A nanobody against a Streptomyces peptidase inhibitor

A loop tyrosine, set between a strand tryptophan and a pair of isoleucines, marked the site where a nanobody (VHH) was modelled against a peptidase inhibitor from Streptomyces. All structures and binding effects described here were computed, and none was measured.

Target sequence: MNIRSNVRQRLALTAAAAAAAGGLALAPAAGAFAAPAPTQHGSVTLQRAPGNCPRGYLCVYPKPNYKGTPKKVAGNNRDLRRYGGAFSHPWSAFNNGTRCNVTVYERPNYRGGHAKLNRGTGWTYIGGNIMTIYSNKWC

Starting nanobody: QVQLVESGGGLVQVGGSLRLSCVVSGSDFDNLIVGWYRQAPGKRREMVADIFLGTYKKYAGSVKGRFTISRDNAKKTSYLQMNNVKPEDTGVYYCRLRSPPSYWGQGTQVTVSS

Residues are numbered sequentially along each chain, without an antibody numbering scheme. In the starting model, binder I33 in CDR1 and R98 and P100 in CDR3 met that tyrosine, target Y125, while binder N31, F52 and L53 lay against target W123. From CDR2, binder F52 and Y56 also reached target I130 and M131, and K58 hydrogen-bonded to the backbone of target N129. Each variant was made from the best design so far, called the baseline, and compared with it.

1. The Y56F/S102D mutations raised predicted affinity for the target. In a shifted pose, binder F56 kept the neighbours of the tyrosine it replaced: target E106, G113, H114, A115, I130 and M131. CDR3 position 102 made no lasting contact as either serine or aspartate. Removing a hydroxyl may have made the ring cheaper to bury in this partly nonpolar patch, but the paired mutations could not be credited separately. Both entered the baseline.

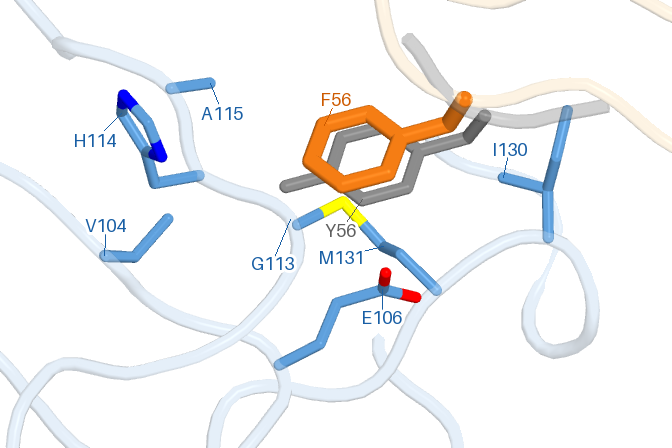
Y56F beside target E106, H114, I130 and M131, with the old side chain in gray, the new one in orange and target residues in blue. Only one of the repeated predictions is pictured each time, with dashes for its possible hydrogen bonds; only those that persist from model to model count as bonds in the text.

2. For variant F52D/K58G, predicted binding was greatly diminished. No reliable pose emerged, so the new contacts could not be read. In the baseline, binder F52 lay among target W123, I126, I130 and M131, whereas K58 only grazed target N129. A small, charged aspartate would be a poor substitute for a ring in such hydrophobic surroundings, although the glycine may also have loosened CDR2. The baseline was retained.

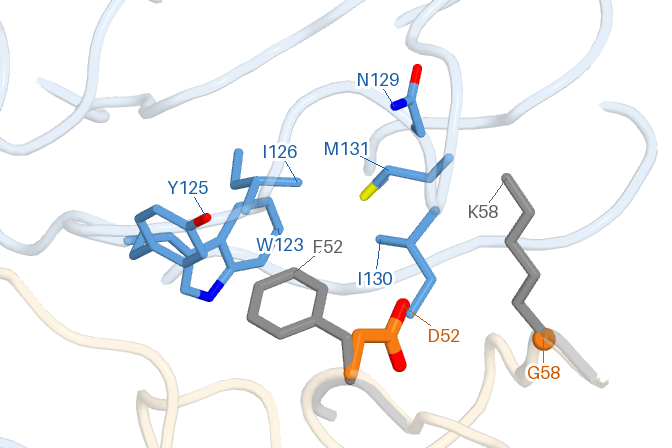
F52D/K58G laid onto the baseline pose, near target W123, I126, N129, I130 and M131.

3. P100A looked like an upgrade in predicted binding. The CDR3 proline had rested against target Y125, whereas the alanine met target P64, and binder I33 gained contact with target I130. Proline restricts the backbone, so its replacement may have let the loop settle more comfortably while keeping a small nonpolar side chain. As the only change, P100A accounted for the gain, and it was carried forward.

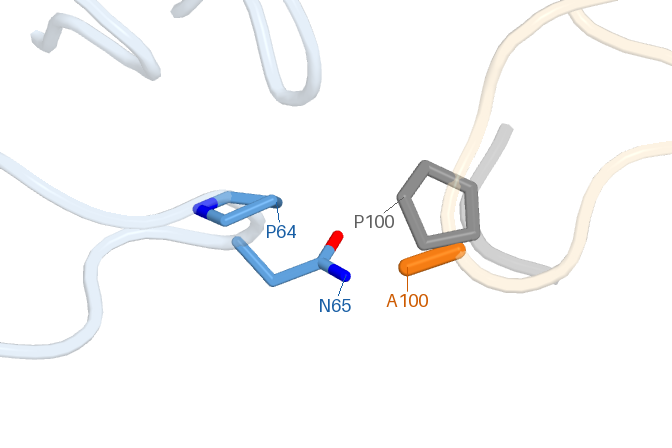
P100A near target P64 and N65, with the earlier binder laid onto the new pose.

4. With D30F/L32Y in CDR1, the binder was expected to bind less tightly. Neither new ring found a real partner: position 30 still had no steady contact, and Y32, like the leucine, merely brushed target T124 and Y125. The pose moved, bringing binder K58 against target I130 but separating N31 from target W123 and I33 from target Y125. The added bulk apparently disturbed the seating of CDR1, and the variant was dropped.

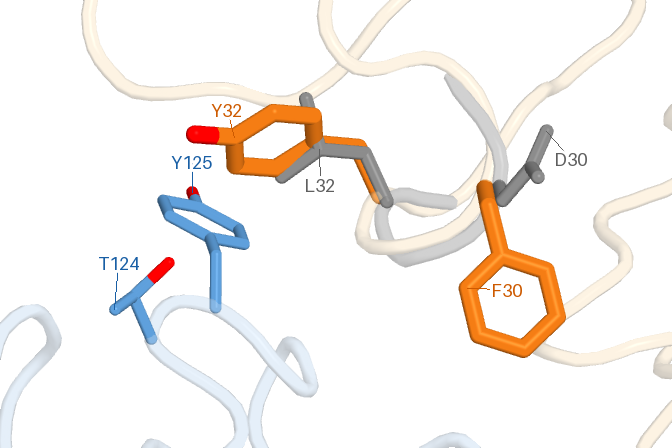
D30F/L32Y near target T124 and Y125, with the earlier binder laid onto the new pose.

5. With N31Y/L32I, the modelled binder held the target much less firmly. Binder Y31 lay against target W123, as the asparagine had, and I32 only skimmed target Y125. The pose shifted, and binder I33 again lost Y125. A larger residue at 31 or a β-branched one at 32 may have pushed the loop out of place, though their effects were not separated. Neither was kept.

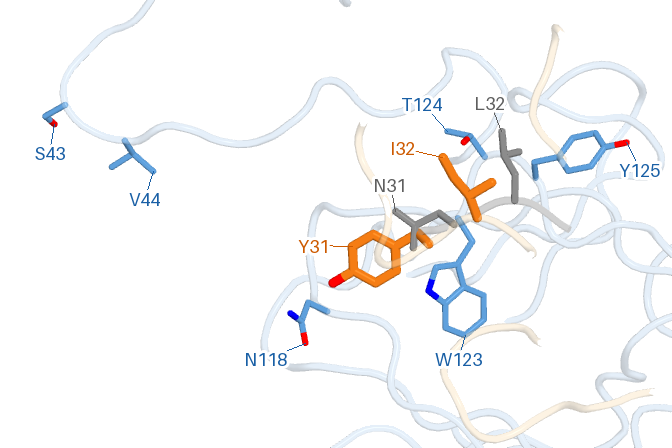
N31Y/L32I beside target W123, T124 and Y125.

6. Predicted affinity following S27L/F56K turned out far lower. The complex could not be placed with any certainty. Binder S27 in CDR1 had made no regular contact, whereas F56 had covered the patch from target E106 to I130 and M131, making the lysine the likelier cause. Even with an acidic residue nearby, a flexible, charged chain would hardly replace the flat face of a ring. The baseline stood.

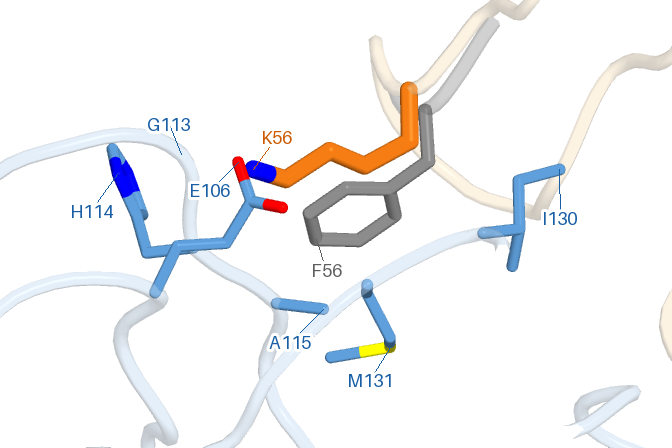
F56K laid onto the baseline pose, among target E106, H114, A115, I130 and M131.

7. The F52L/F56R mutations severely compromised predicted affinity. Binder R56 formed a salt bridge with target E106 but gave up the rest of its patch, and L52 retained only target I130. In the altered pose, binder D28 hydrogen-bonded to target Q47 and N31 to the backbone of target G122, while I33 left target Y125. The new polar bonds apparently could not repay the nonpolar contact lost with the two CDR2 rings, and the variant was discarded.

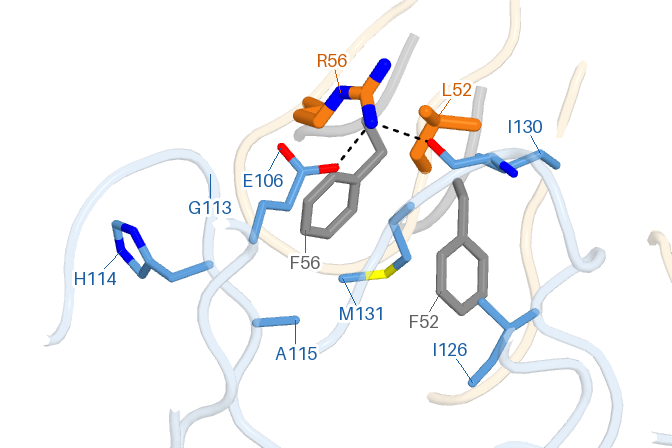
F52L/F56R near target E106, H114, I126, I130 and M131.

8. For variant D30N/L53I, predicted binding was diminished. Binder N30 remained without a steady partner. In CDR2, I53 kept the leucine's contact with target W123 and added A115, while binder T55 gained hydrogen bonds to the backbone of target H114. The pose changed, however, and binder I33 lost target Y125, which suggested that CDR2 had gained at the expense of CDR1. The baseline was unchanged.

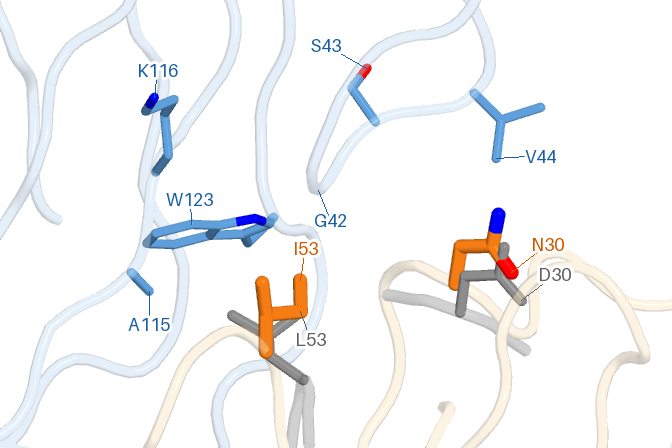
D30N/L53I with target S43, A115, K116 and W123.

9. D50L/S99D looked like a major downgrade in predicted binding. Position 50 in CDR2 only grazed target I130, before and after, and position 99 in CDR3 exchanged a glancing contact with target Y125 for one with T124. These small differences did not explain the result. Neither mutation was carried forward.

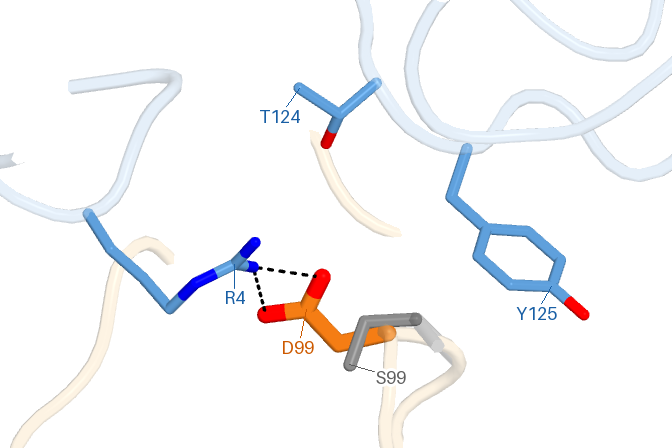
S99D near target R4, T124 and Y125.

10. With D30Y/F52I, the binder was expected to bind far less tightly. No dependable pose was found. Binder D30 had had no lasting contact to lose, so suspicion fell on the removal of F52 from target W123, I126, I130 and M131. Isoleucine, like leucine earlier, kept the hydrophobic character, which hinted that the size and flatness of the ring mattered too. The variant was set aside.

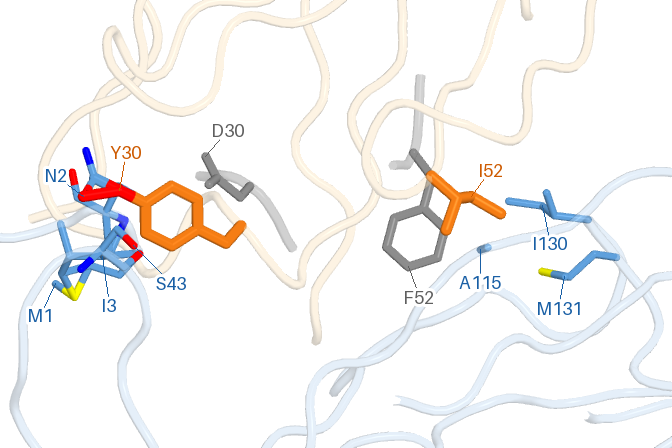
D30Y/F52I with target S43, A115, I130 and M131.

11. With D28Y/F56Y, the modelled binder held the target much less firmly. Binder Y28 in CDR1 barely reached target S43. In a shifted pose, the restored Y56 kept target E106, I130 and M131 and hydrogen-bonded to the backbone of G113 and H114, but lost its close fit against G113, H114 and A115. Satisfying the hydroxyl may have drawn the ring off its seat, though D28Y could have shared the blame. The baseline was kept.

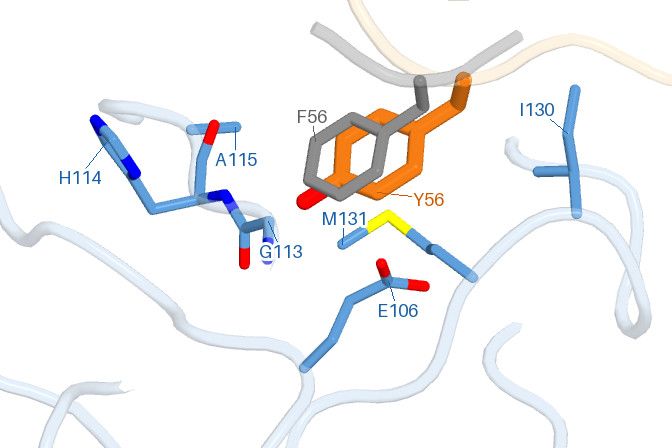
F56Y among target E106, G113, H114, A115, I130 and M131.

12. Predicted affinity following F56Y/A100G turned out lower. This time binder Y56 lost only target H114 and formed no hydrogen bond. G100 gave up the alanine's contact with target P64 and just touched Y125, while binder I33 lost target I130 as the pose moved. The contacts gained with P100A were thus undone, suggesting that position 100 benefited from a methyl group, although the hydroxyl at 56 may also have contributed. Both mutations were rejected.

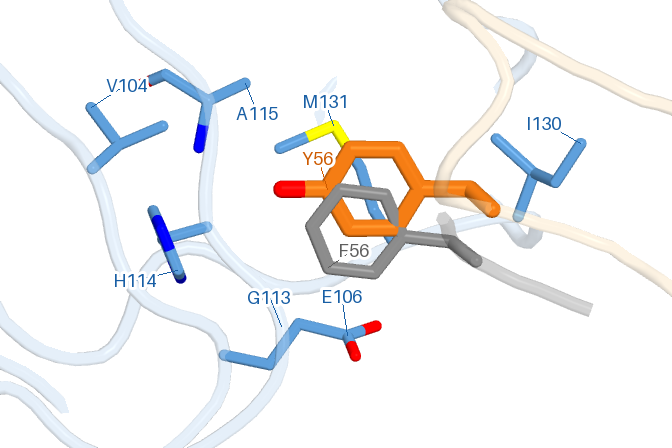
F56Y beside target V104, E106, G113, A115, I130 and M131.

13. The I33L mutation left predicted affinity about the same. The pose shifted, and the CDR1 leucine kept target Y125 but lost the isoleucine's contacts with I126 and I130. The contacts did not explain why this cost so little, but either aliphatic isomer appeared acceptable. The baseline kept I33.

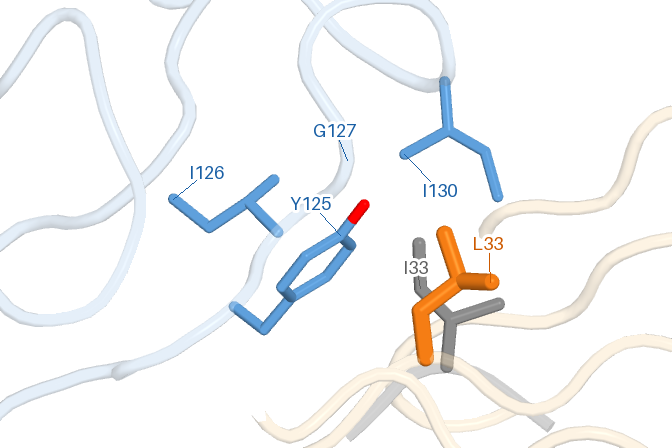
I33L near target Y125, I126, G127 and I130.

14. For variant I33K/T55I, predicted binding was diminished. In a changed pose, binder K33 retained only target Y125, and I55 in CDR2 did no more than brush target G113 and H114. Leucine had lost the same contacts at 33 without penalty, so their loss alone was not a sufficient explanation. A charge beside the target isoleucines, or the loss of the threonine hydroxyl, may have been responsible. The variant was not adopted.

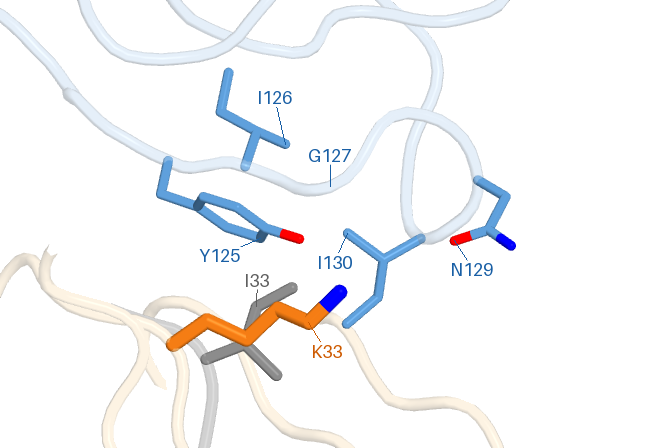
I33K near target Y125, I126, N129 and I130.

15. L32Q/I33L looked like an upgrade in predicted binding. Binder Q32 lay against target Y125, which the leucine had only grazed, and L33 now reached Y125, I126 and I130 while making a backbone-to-backbone hydrogen bond with Y125. Binder D28 gained a hydrogen bond to target T124, and N31 bonded to the backbone of target G122 and, through its own backbone, to that of T124. Since I33L alone had been neutral, the gain depended on Q32, possibly in cooperation with L33. The slender, polar glutamine may have allowed CDR1 to line up along the target backbone. This variant became the baseline.

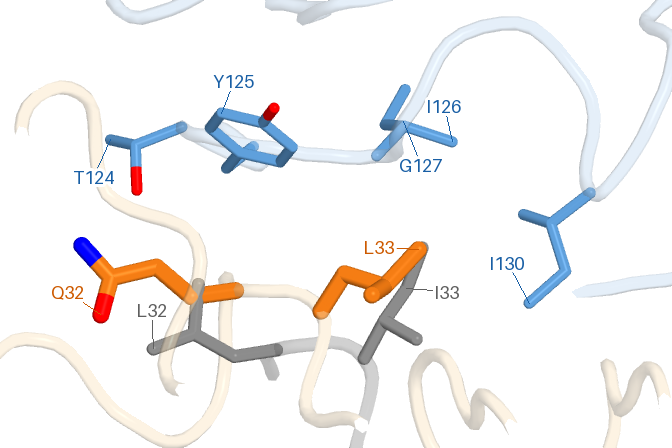
L32Q/I33L beside target T124, Y125, I126 and I130.

16. With F56Y/D102L, the binder was expected to bind far less tightly. Binder Y56 hydrogen-bonded to the backbone of target H114 but no longer fitted closely against G113, H114 and A115, and L102 lost the aspartate's faint contact with target Y125. As the pose shifted, binder D28 lost its hydrogen bond to target T124, and N31 its bonds to the backbone of target G122 and Y125. A change in CDR2 or CDR3 had thus apparently unsettled CDR1. The baseline was retained.

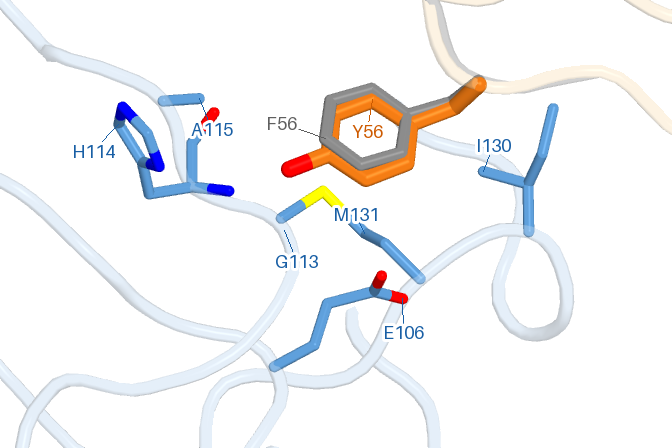
F56Y near target E106, G113, H114, I130 and M131, with the earlier binder laid onto the new pose.

The best design overall was variant 15, which carried L32Q/I33L/Y56F/P100A/S102D. Its interface was modelled with confidence, and it was predicted to bind far better than the starting nanobody.

Final nanobody: QVQLVESGGGLVQVGGSLRLSCVVSGSDFDNQLVGWYRQAPGKRREMVADIFLGTFKKYAGSVKGRFTISRDNAKKTSYLQMNNVKPEDTGVYYCRLRSAPDYWGQGTQVTVSS

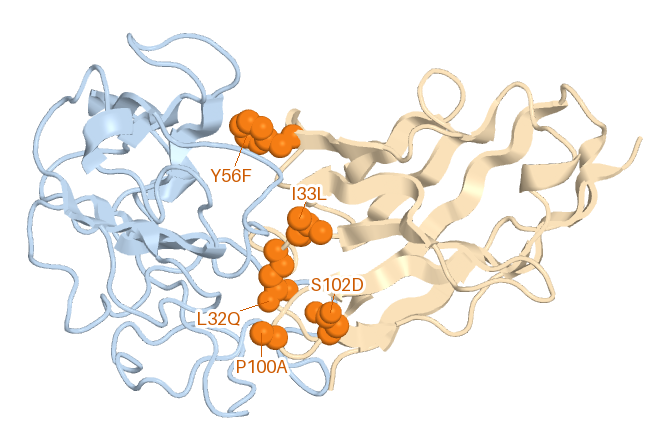
The final complex, with the target in pale blue, the binder in pale orange and the side chains that differ from the start as orange spheres.

Against this target, the predictions favored phenylalanine at two CDR2 positions: 52, against target W123, I126, I130 and M131, and 56, across the adjoining patch around target H114 and A115. Binder L53 added nonpolar contact with W123, and K58 bonded to the backbone of target N129. In CDR1, they favored close backbone pairing with target T124 and Y125, supported by hydrogen bonds from D28 and N31, a glutamine at 32 and an aliphatic residue at 33. In CDR3, R98 bonded to target Y125, S99 bonded through its backbone to target N65, and a small alanine at 100 met P64 and Y125.

The predictions disfavored variants with charged or aliphatic residues at 52, basic residues or tyrosine at 56, lysine at 33, glycine at 100, or new aromatic rings in CDR1, although all of these were tested alongside a second mutation. A new salt bridge or hydrogen bond did not improve predicted binding when it came with a loss of ring contacts in CDR2 or drew CDR1 away from target Y125.